# Mutating a minibinder against a ribbon-helix-helix protein

The target is a ribbon-helix-helix domain-containing protein from Marivibrio halodurans, and the sequence used may be just one domain of it.

Target sequence: MKLEPAFWDALEAAAMREGRSINEICSMIDDRAAGYGLTAAIRVFVLAYGWCRRLDDAIATVPVGSLPTADGARD

Starting binder, 86 residues: NSREARRIFIAAARLINEALENYPDPDPEYVERAIDRLEELARRGDFSPDQRETVRFMLRILMSVAPDNEELRRRARRILAAYFPA

Co-folded model of the target and the binder:
């Protein structure tokens, strides 16, 4: 996985803040991203988490496959 | 207000992701569009300290994604100086 150091550091900080392992966070992201590149999904998560500081909301911002979803159709 | 700021933020985040997928040759259009969105966010100013730091982080990423276009790098630096002074 080729994740830039700045994003890796932010992912690690998010995991620590939530009291979860990095593997746990990555698994949640991967379950959401189904068919997307994991690295790209992690970048979106890291930015979204910085923005909202809420795990569930950040996960919900991760793109979902190629299918149109309520997240993709909503403002 | 916060809904619109969130929409602008998400658009910027996706554009940064697209730019990084093509590294080291990011399409300057993606970089420019990301900078446009982040400047729009910065002008609104309706964000928390955490959101402010995230916007600063995104601008720093765009500066470090060494595109051929020094103009885009200088633009991101100017936005940082204007809205995120040390």
């Amino acid at each position: 996985m080729k994740l830039e150091p700045a994003f890796w550091d932010a992912l690690e900080a998010a995991a620590m803040r939530e009291g979860r392992s990095i593997n746990e966070i990555c698994s949640m992201i991967d379950d959401r991203a189904a068919g997307y590149g994991l690295t790209a999904a992690i970048r979106v998560f890291v930015l979204a988490y910085g923005w909202c500081r809420r795990l569930d909301d950040a996960i919900a911002t991760v793109p979902v496959g190629s299918l149109p979803t309520a997240d993709g159709a909503r403002d | 207000n916060s809904r619109e700021a969130r929409r602008i933020f998400i658009a910027a985040a996706r554009l940064i992701n697209e730019a990084l997928e093509n590294y080291p040759d990011p399409d300057p259009e993606y970089v420019e569009r990301a900078i446009d969105r982040l400047e729009e966010l910065a002008r609104r100013g309706d964000f928390s300290p955490d959101q402010r730091e995230t916007v600063r982080f995104m601008l720093r990423i765009l500066m470090s994604v060494a595109p051929d276009n020094e103009e885009l790098r200088r633009r991101a630096r100017r936005i940082l100086a204007a809205y995120f002074p040390a």

The site is a largely helical surface where the target's hydrophobic Phe7, Leu47 and Trp51 lie alongside charged Arg43 and Arg53. The binder meets it mainly through helices 1 and 3. All structures and binding changes here are computed, not measured. Each round mutates the template, meaning the best design so far, and is compared with it.

## Round 1

Introducing p.Leu20His and p.Phe57Gln into the binder produces far looser predicted binding. In the template, Leu20 in helix 1 rests against target Phe7 and Arg43, while Phe57 in helix 3 covers Ala6, Phe7 and Leu47. The variant cannot be placed reliably, plausibly because both neighbours of Phe7 become more polar at once.

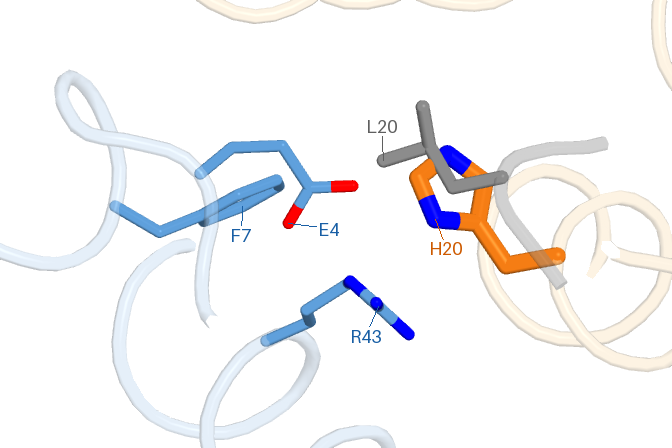
Binder p.Leu20His near target Glu4, Phe7 and Arg43, with the old side chain gray, the new one orange and target residues blue. The close-ups each come from a single predicted structure, whose polar contacts are dashed; the text counts only contacts that most of the models share.

## Round 2

The predicted affinity of the p.Ala13His and p.Phe47Met variant stays about level with the template's. His13 in helix 1 keeps alanine's contact with target Leu47 and reaches Val44, hydrogen bonding to its backbone. Met47, in a binder loop, presses on the target Trp51 that phenylalanine only grazes. However, the binder shifts and its Asn17 loses a hydrogen bond to Arg43, so gains and losses may cancel. The template stands.

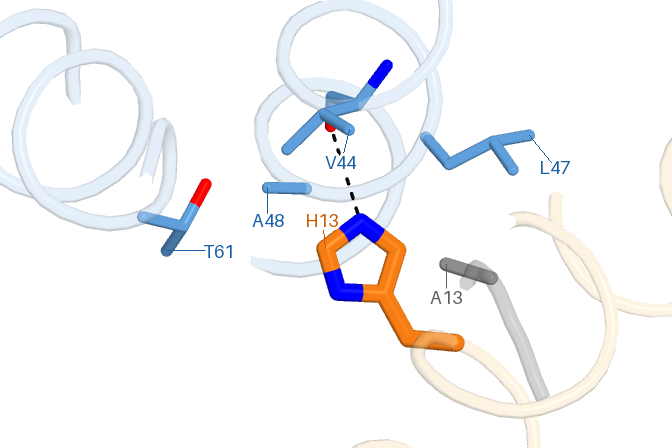
Binder p.Ala13His with target Val44, Leu47, Ala48 and Thr61.

## Round 3

With p.Arg7Tyr and p.Phe9Leu, both in helix 1, predicted affinity is essentially neither gained nor lost. Arg7 only brushes target Asp75, and tyrosine finds no lasting partner. Phe9 spans target Leu47, Ala48 and Trp51, whereas the smaller leucine holds only Trp51. Binder Phe47 now also leans on Trp51, which may compensate. Neither mutation is kept.

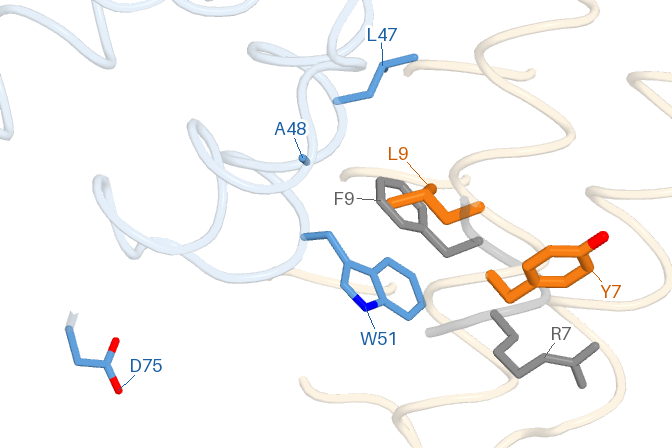
Binder p.Phe9Leu and p.Arg7Tyr with target Leu47, Ala48, Trp51 and Asp75.

## Round 4

The p.Glu4Lys and p.Ala13Ser variant is expected to bind about as strongly as the template, which is retained. Binder position 4, in helix 1, makes no stable target contact with either charge. Ser13 has only a faint hold on target Leu47, suggesting that alanine's contact there contributes little.

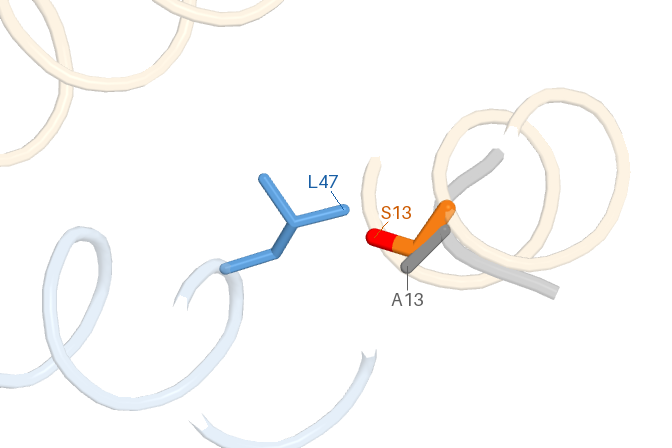
Binder p.Ala13Ser beside target Leu47.

## Round 5

Together, p.Glu4Gln and p.Thr54Asn weaken predicted binding. Position 4 again stays clear of the target. Thr54 in helix 3 hydrogen bonds to the backbone of target Gly50 and Trp51; asparagine still lies against Gly50 but bonds to the Leu47 backbone instead. Binder Asp50 also loses its salt bridge with Arg53. Threonine's shorter reach may suit this backbone better.

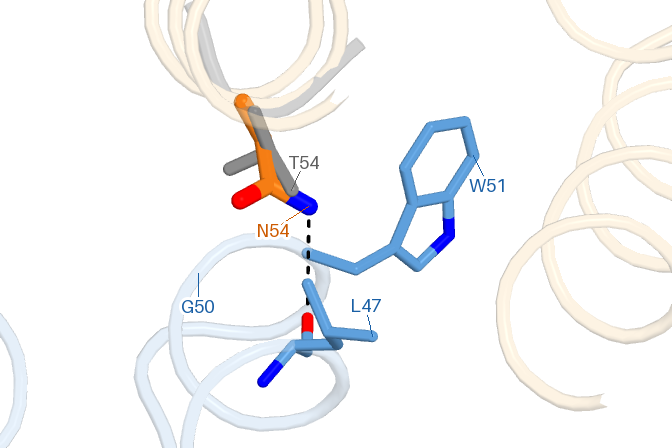
Binder p.Thr54Asn with target Leu47, Gly50 and Trp51.

## Round 6

Combining p.Ala13Tyr and p.Gln51Leu produces much looser predicted binding, and no trustworthy arrangement of the complex emerges. Gln51 in helix 3 normally lies against target Trp51 and hydrogen bonds to its backbone, a bond that leucine's side chain cannot make. Tyrosine may also be too large beside target Leu47, although histidine is tolerated there. Either mutation could be responsible.

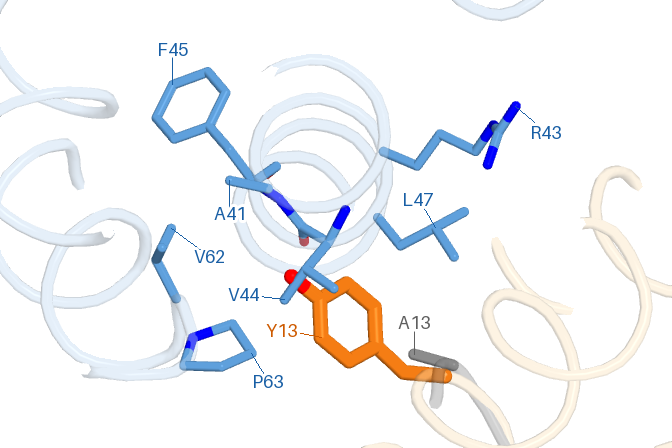
Binder p.Ala13Tyr, laid onto the template's pose, among target Ala41, Arg43, Val44, Phe45, Leu47, Val62 and Pro63.

## Round 7

The computed affinity of the p.Ala5Phe and p.Leu20Phe variant sinks far below the template's. In helix 1, Phe5 keeps alanine's contact with target Trp51, and Phe20 adds Glu4 to leucine's partners, Phe7 and Arg43. Yet the binder moves, breaking its Glu21 salt bridge to Arg43 and pulling its Ala13 off Leu47 and its Leu41 off Trp51. The added bulk seems to disturb the wider fit.

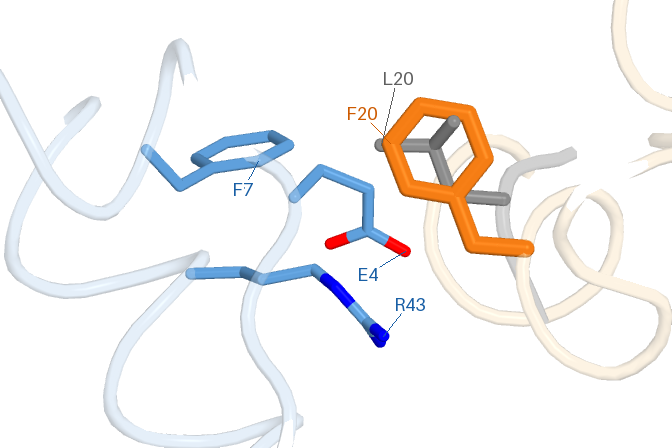
Binder p.Leu20Phe with target Glu4, Phe7 and Arg43.

## Round 8

As a result of p.Arg14Phe and p.Asp50His, predicted affinity is gained. Arg14 in helix 1 has no consistent partner, but phenylalanine settles against target Val44, Pro63, Pro68 and Ala73, a nonpolar patch suited to an aromatic ring. In helix 3, His50 gives up aspartate's salt bridge with target Arg53 while still touching it, and gains both packing and a backbone hydrogen bond with Trp51. Binder Phe47 also engages Trp51. Both mutations plausibly help, and the variant becomes the template.

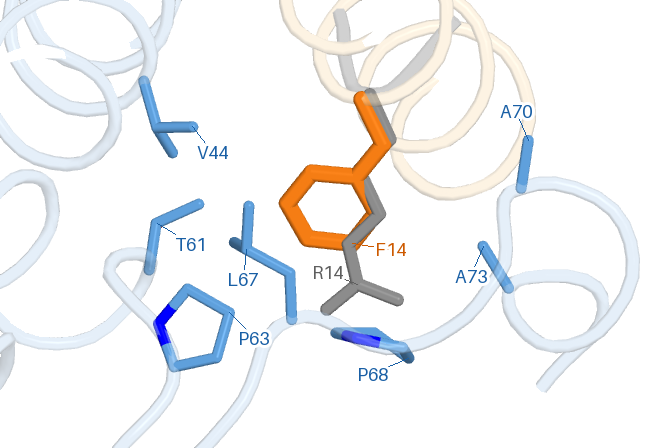
Binder p.Arg14Phe with target Val44, Thr61, Pro63, Leu67, Pro68, Ala70 and Ala73.

## Round 9

The p.Glu21Asp and p.Leu41Asp variant is predicted to bind far less strongly. Asp21 in helix 1 preserves the salt bridge to target Arg43, but Asp41 in helix 2 abandons leucine's contact with Trp51. The binder shifts, its Leu20 leaves Phe7, and its Gln51 loses the bond to Trp51. A carboxylate is likely a poor substitute for leucine beside the indole ring.

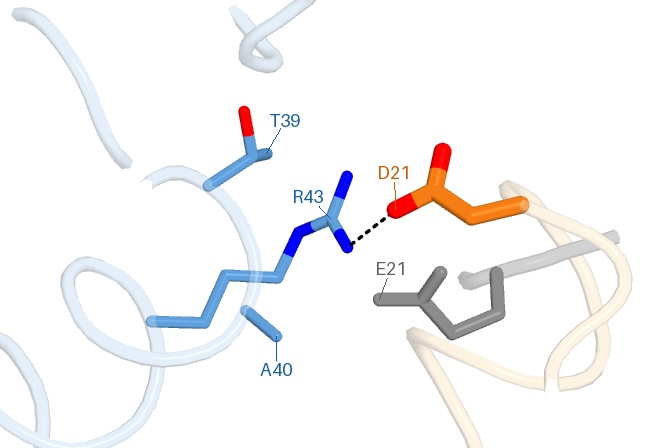
Binder p.Glu21Asp with target Thr39, Ala40 and Arg43.

## Round 10

The pairing of p.Asn17Val and p.Ile61Gln improves predicted binding. Asn17 in helix 1 touches target Ala40 and hydrogen bonds to Arg43. Valine forgoes that bond but nestles against Ala40, Arg43 and Val44, and binder Glu21 now meets Ala40 too. Gln61 in helix 3 contacts target Phe7, as isoleucine does. Better nonpolar packing at 17 is a plausible cause, though it is not tested alone. Both mutations join the template.

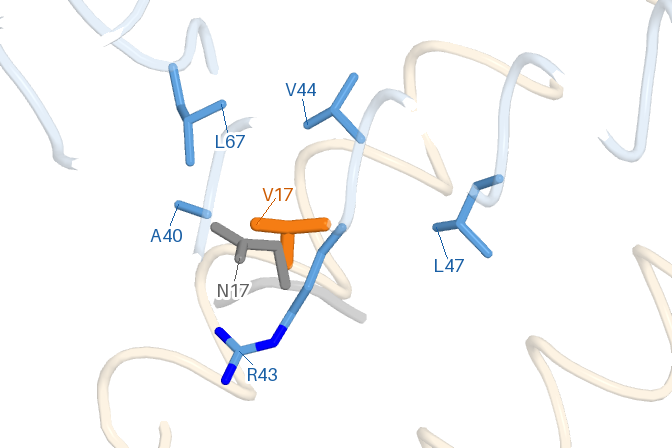
Binder p.Asn17Val with target Ala40, Arg43, Val44, Leu47 and Leu67.

## Round 11

Against this template, p.Ile16Val and p.Glu21Asp produce looser predicted binding. Position 16 in helix 1 goes from no regular contact to skimming target Leu47. Asp21 loses glutamate's packing on Ala40 and its salt bridge to Arg43. Since aspartate keeps that bridge in round 9, the shorter side chain appears to make it less dependable rather than impossible.

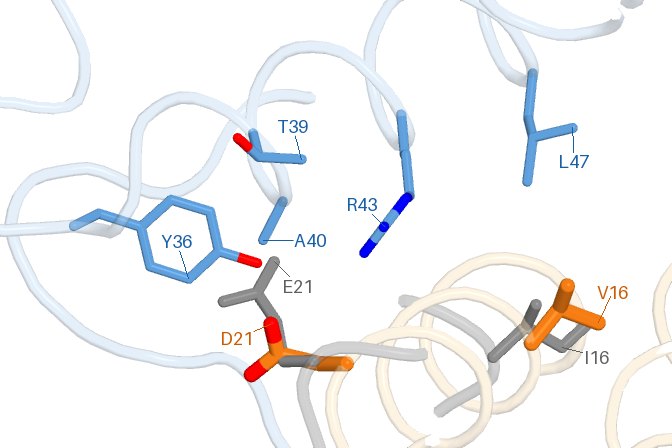
Binder p.Glu21Asp and p.Ile16Val with target Tyr36, Thr39, Ala40, Arg43 and Leu47.

## Round 12

The modelled affinity of the p.Leu15Ile and p.Glu18Pro variant falls well below the template's. Ile15 trades a marginal contact with target Thr69 for packing on Ala70. Pro18 loses glutamate's contact with target Leu67, and binder Ile10 parts from Thr61. Proline lacks a backbone NH and may distort helix 1, which carries much of the interface.

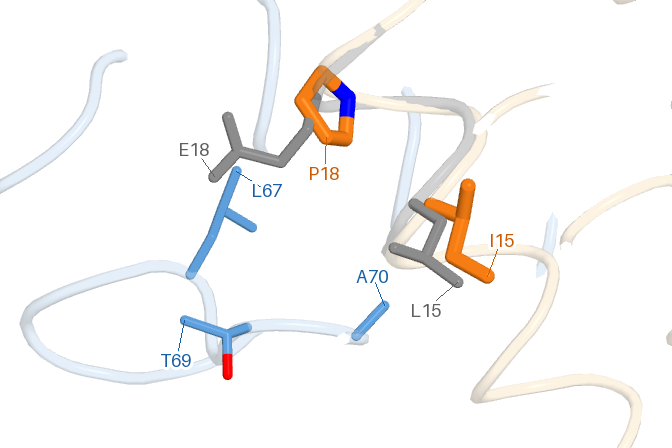
Binder p.Glu18Pro and p.Leu15Ile with target Leu67, Thr69 and Ala70.

## Round 13

With p.Phe14Trp and p.Gln61Leu, a large amount of predicted affinity is lost. Trp14 retains target Val44, Pro63 and Pro68 and adds a hydrogen bond to the Thr61 backbone, while Leu61 stays on target Phe7. The contacts do not explain this drop.

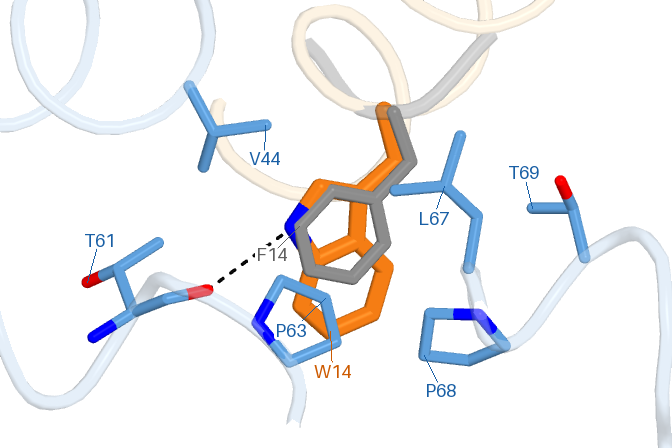
Binder p.Phe14Trp with target Val44, Thr61, Pro63, Leu67, Pro68 and Thr69.

## Round 14

The p.Phe14Arg and p.Glu18Ala variant is predicted to bind less strongly. The restored Arg14 touches target Pro68 but not Val44 or Pro63, and Ala18 contacts Pro68 in place of Leu67. This supports the idea that phenylalanine suits the nonpolar patch, although the change at 18 may share the cost.

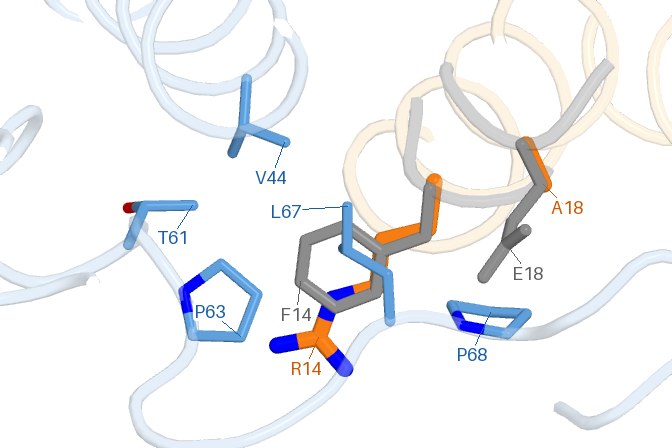
Binder p.Phe14Arg and p.Glu18Ala with target Val44, Thr61, Pro63, Leu67 and Pro68.

## Round 15

Together, p.Leu20Tyr and p.Leu41Tyr greatly weaken predicted binding, leaving the binder's placement uncertain. The template's leucines sit against target Phe7 and Arg43 (position 20) and Trp51 (position 41). Every ring tried at 20 accompanies a large predicted loss, hinting at limited room, though each comes with a second mutation.

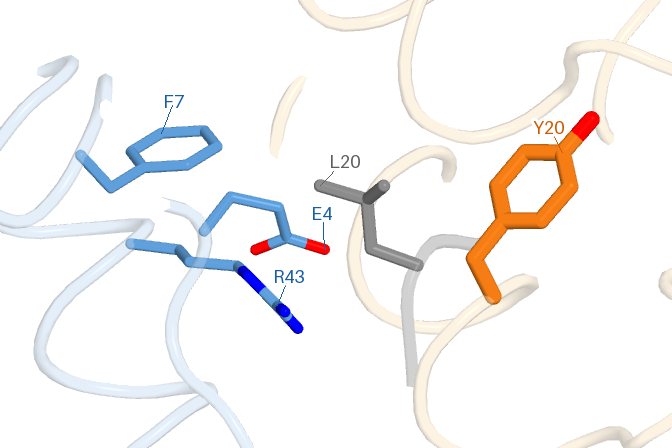
Binder p.Leu20Tyr near target Glu4, Phe7 and Arg43.

## Round 16

Introducing p.Arg33Pro and p.Phe57Met produces looser predicted binding. Pro33 drops arginine's fleeting contact with target Thr69 and may strain helix 2. Met57 keeps target Ala6 and Phe7 but exchanges Leu47 for Val46, so a flexible chain may fill this spot less well than a flat ring.

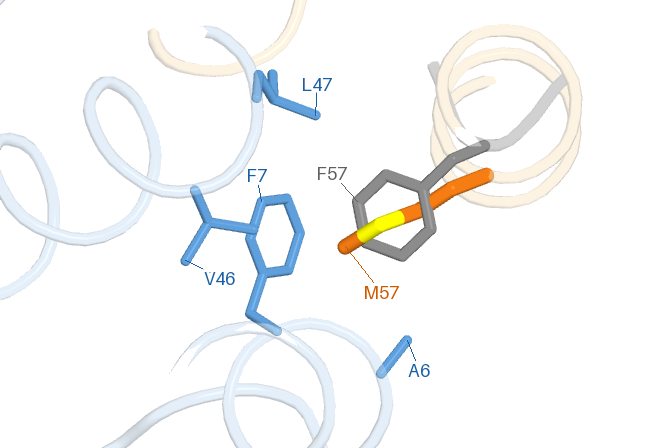
Binder p.Phe57Met with target Ala6, Phe7, Val46 and Leu47.

## Round 17

The predicted affinity of the p.Leu41Glu and p.Gln51Asn variant sinks far below the template's, and no reliable binding geometry is found. Both original residues contact target Trp51. Glutamate puts a charge where leucine packs, and asparagine may be too short for glutamine's backbone hydrogen bond.

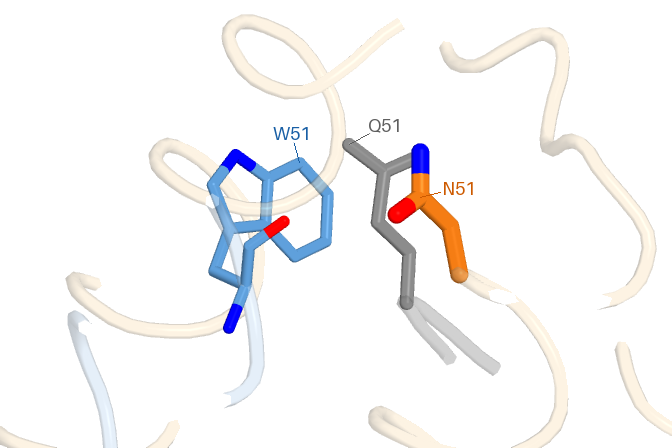
Binder p.Gln51Asn, laid onto the template's pose, beside target Trp51.

## The resulting design

The best design overall is the round 10 template, carrying p.Arg14Phe, p.Asn17Val, p.Asp50His and p.Ile61Gln. Its interface is modelled with confidence, and it is predicted to bind far better than the start.

Final binder: NSREARRIFIAAAFLIVEALENYPDPDPEYVERAIDRLEELARRGDFSPHQRETVRFMLRQLMSVAPDNEELRRRARRILAAYFPA

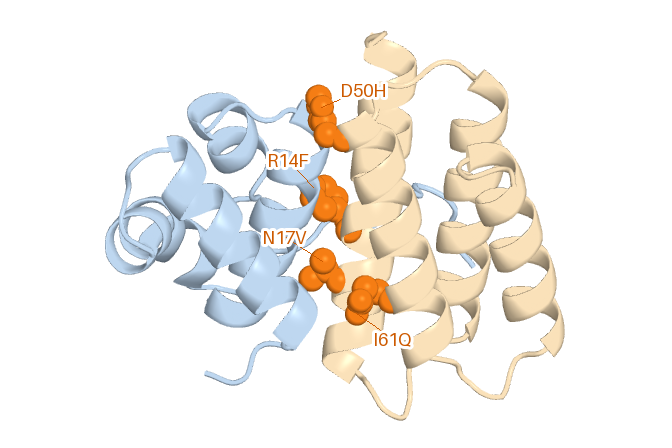
The whole final complex, with the target pale blue, the binder pale orange and side chains that differ from the start as orange spheres.

## What this target wants

The predictions favor nonpolar coverage with a few well-placed polar contacts, although the paired mutations leave individual roles inferred. On binder helix 1, they favor phenylalanine at 14 against target Val44, Pro63 and Pro68, compact valine at 17 by Ala40 and Val44, leucine at 20 on Phe7, and glutamate at 21 reaching Arg43.

Target Trp51 is best surrounded by binder Phe9, Leu41, Phe47, His50 and Gln51, the last two also hydrogen bonding to its backbone. Along helix 3, Thr54 bonds to the target's Gly50 backbone, Phe57 and Met58 cover Leu47, and Phe57 and Gln61 meet Phe7.

Binder positions 4 and 7 look permissive, and 9, 13 and 47 accept some substitution. The predictions argue against rings at 20, acids at 41, replacing Gln51, Thr54 or Phe57, shortening Glu21, and prolines within helices. Extra contacts from a bulkier side chain do not by themselves mean better predicted binding.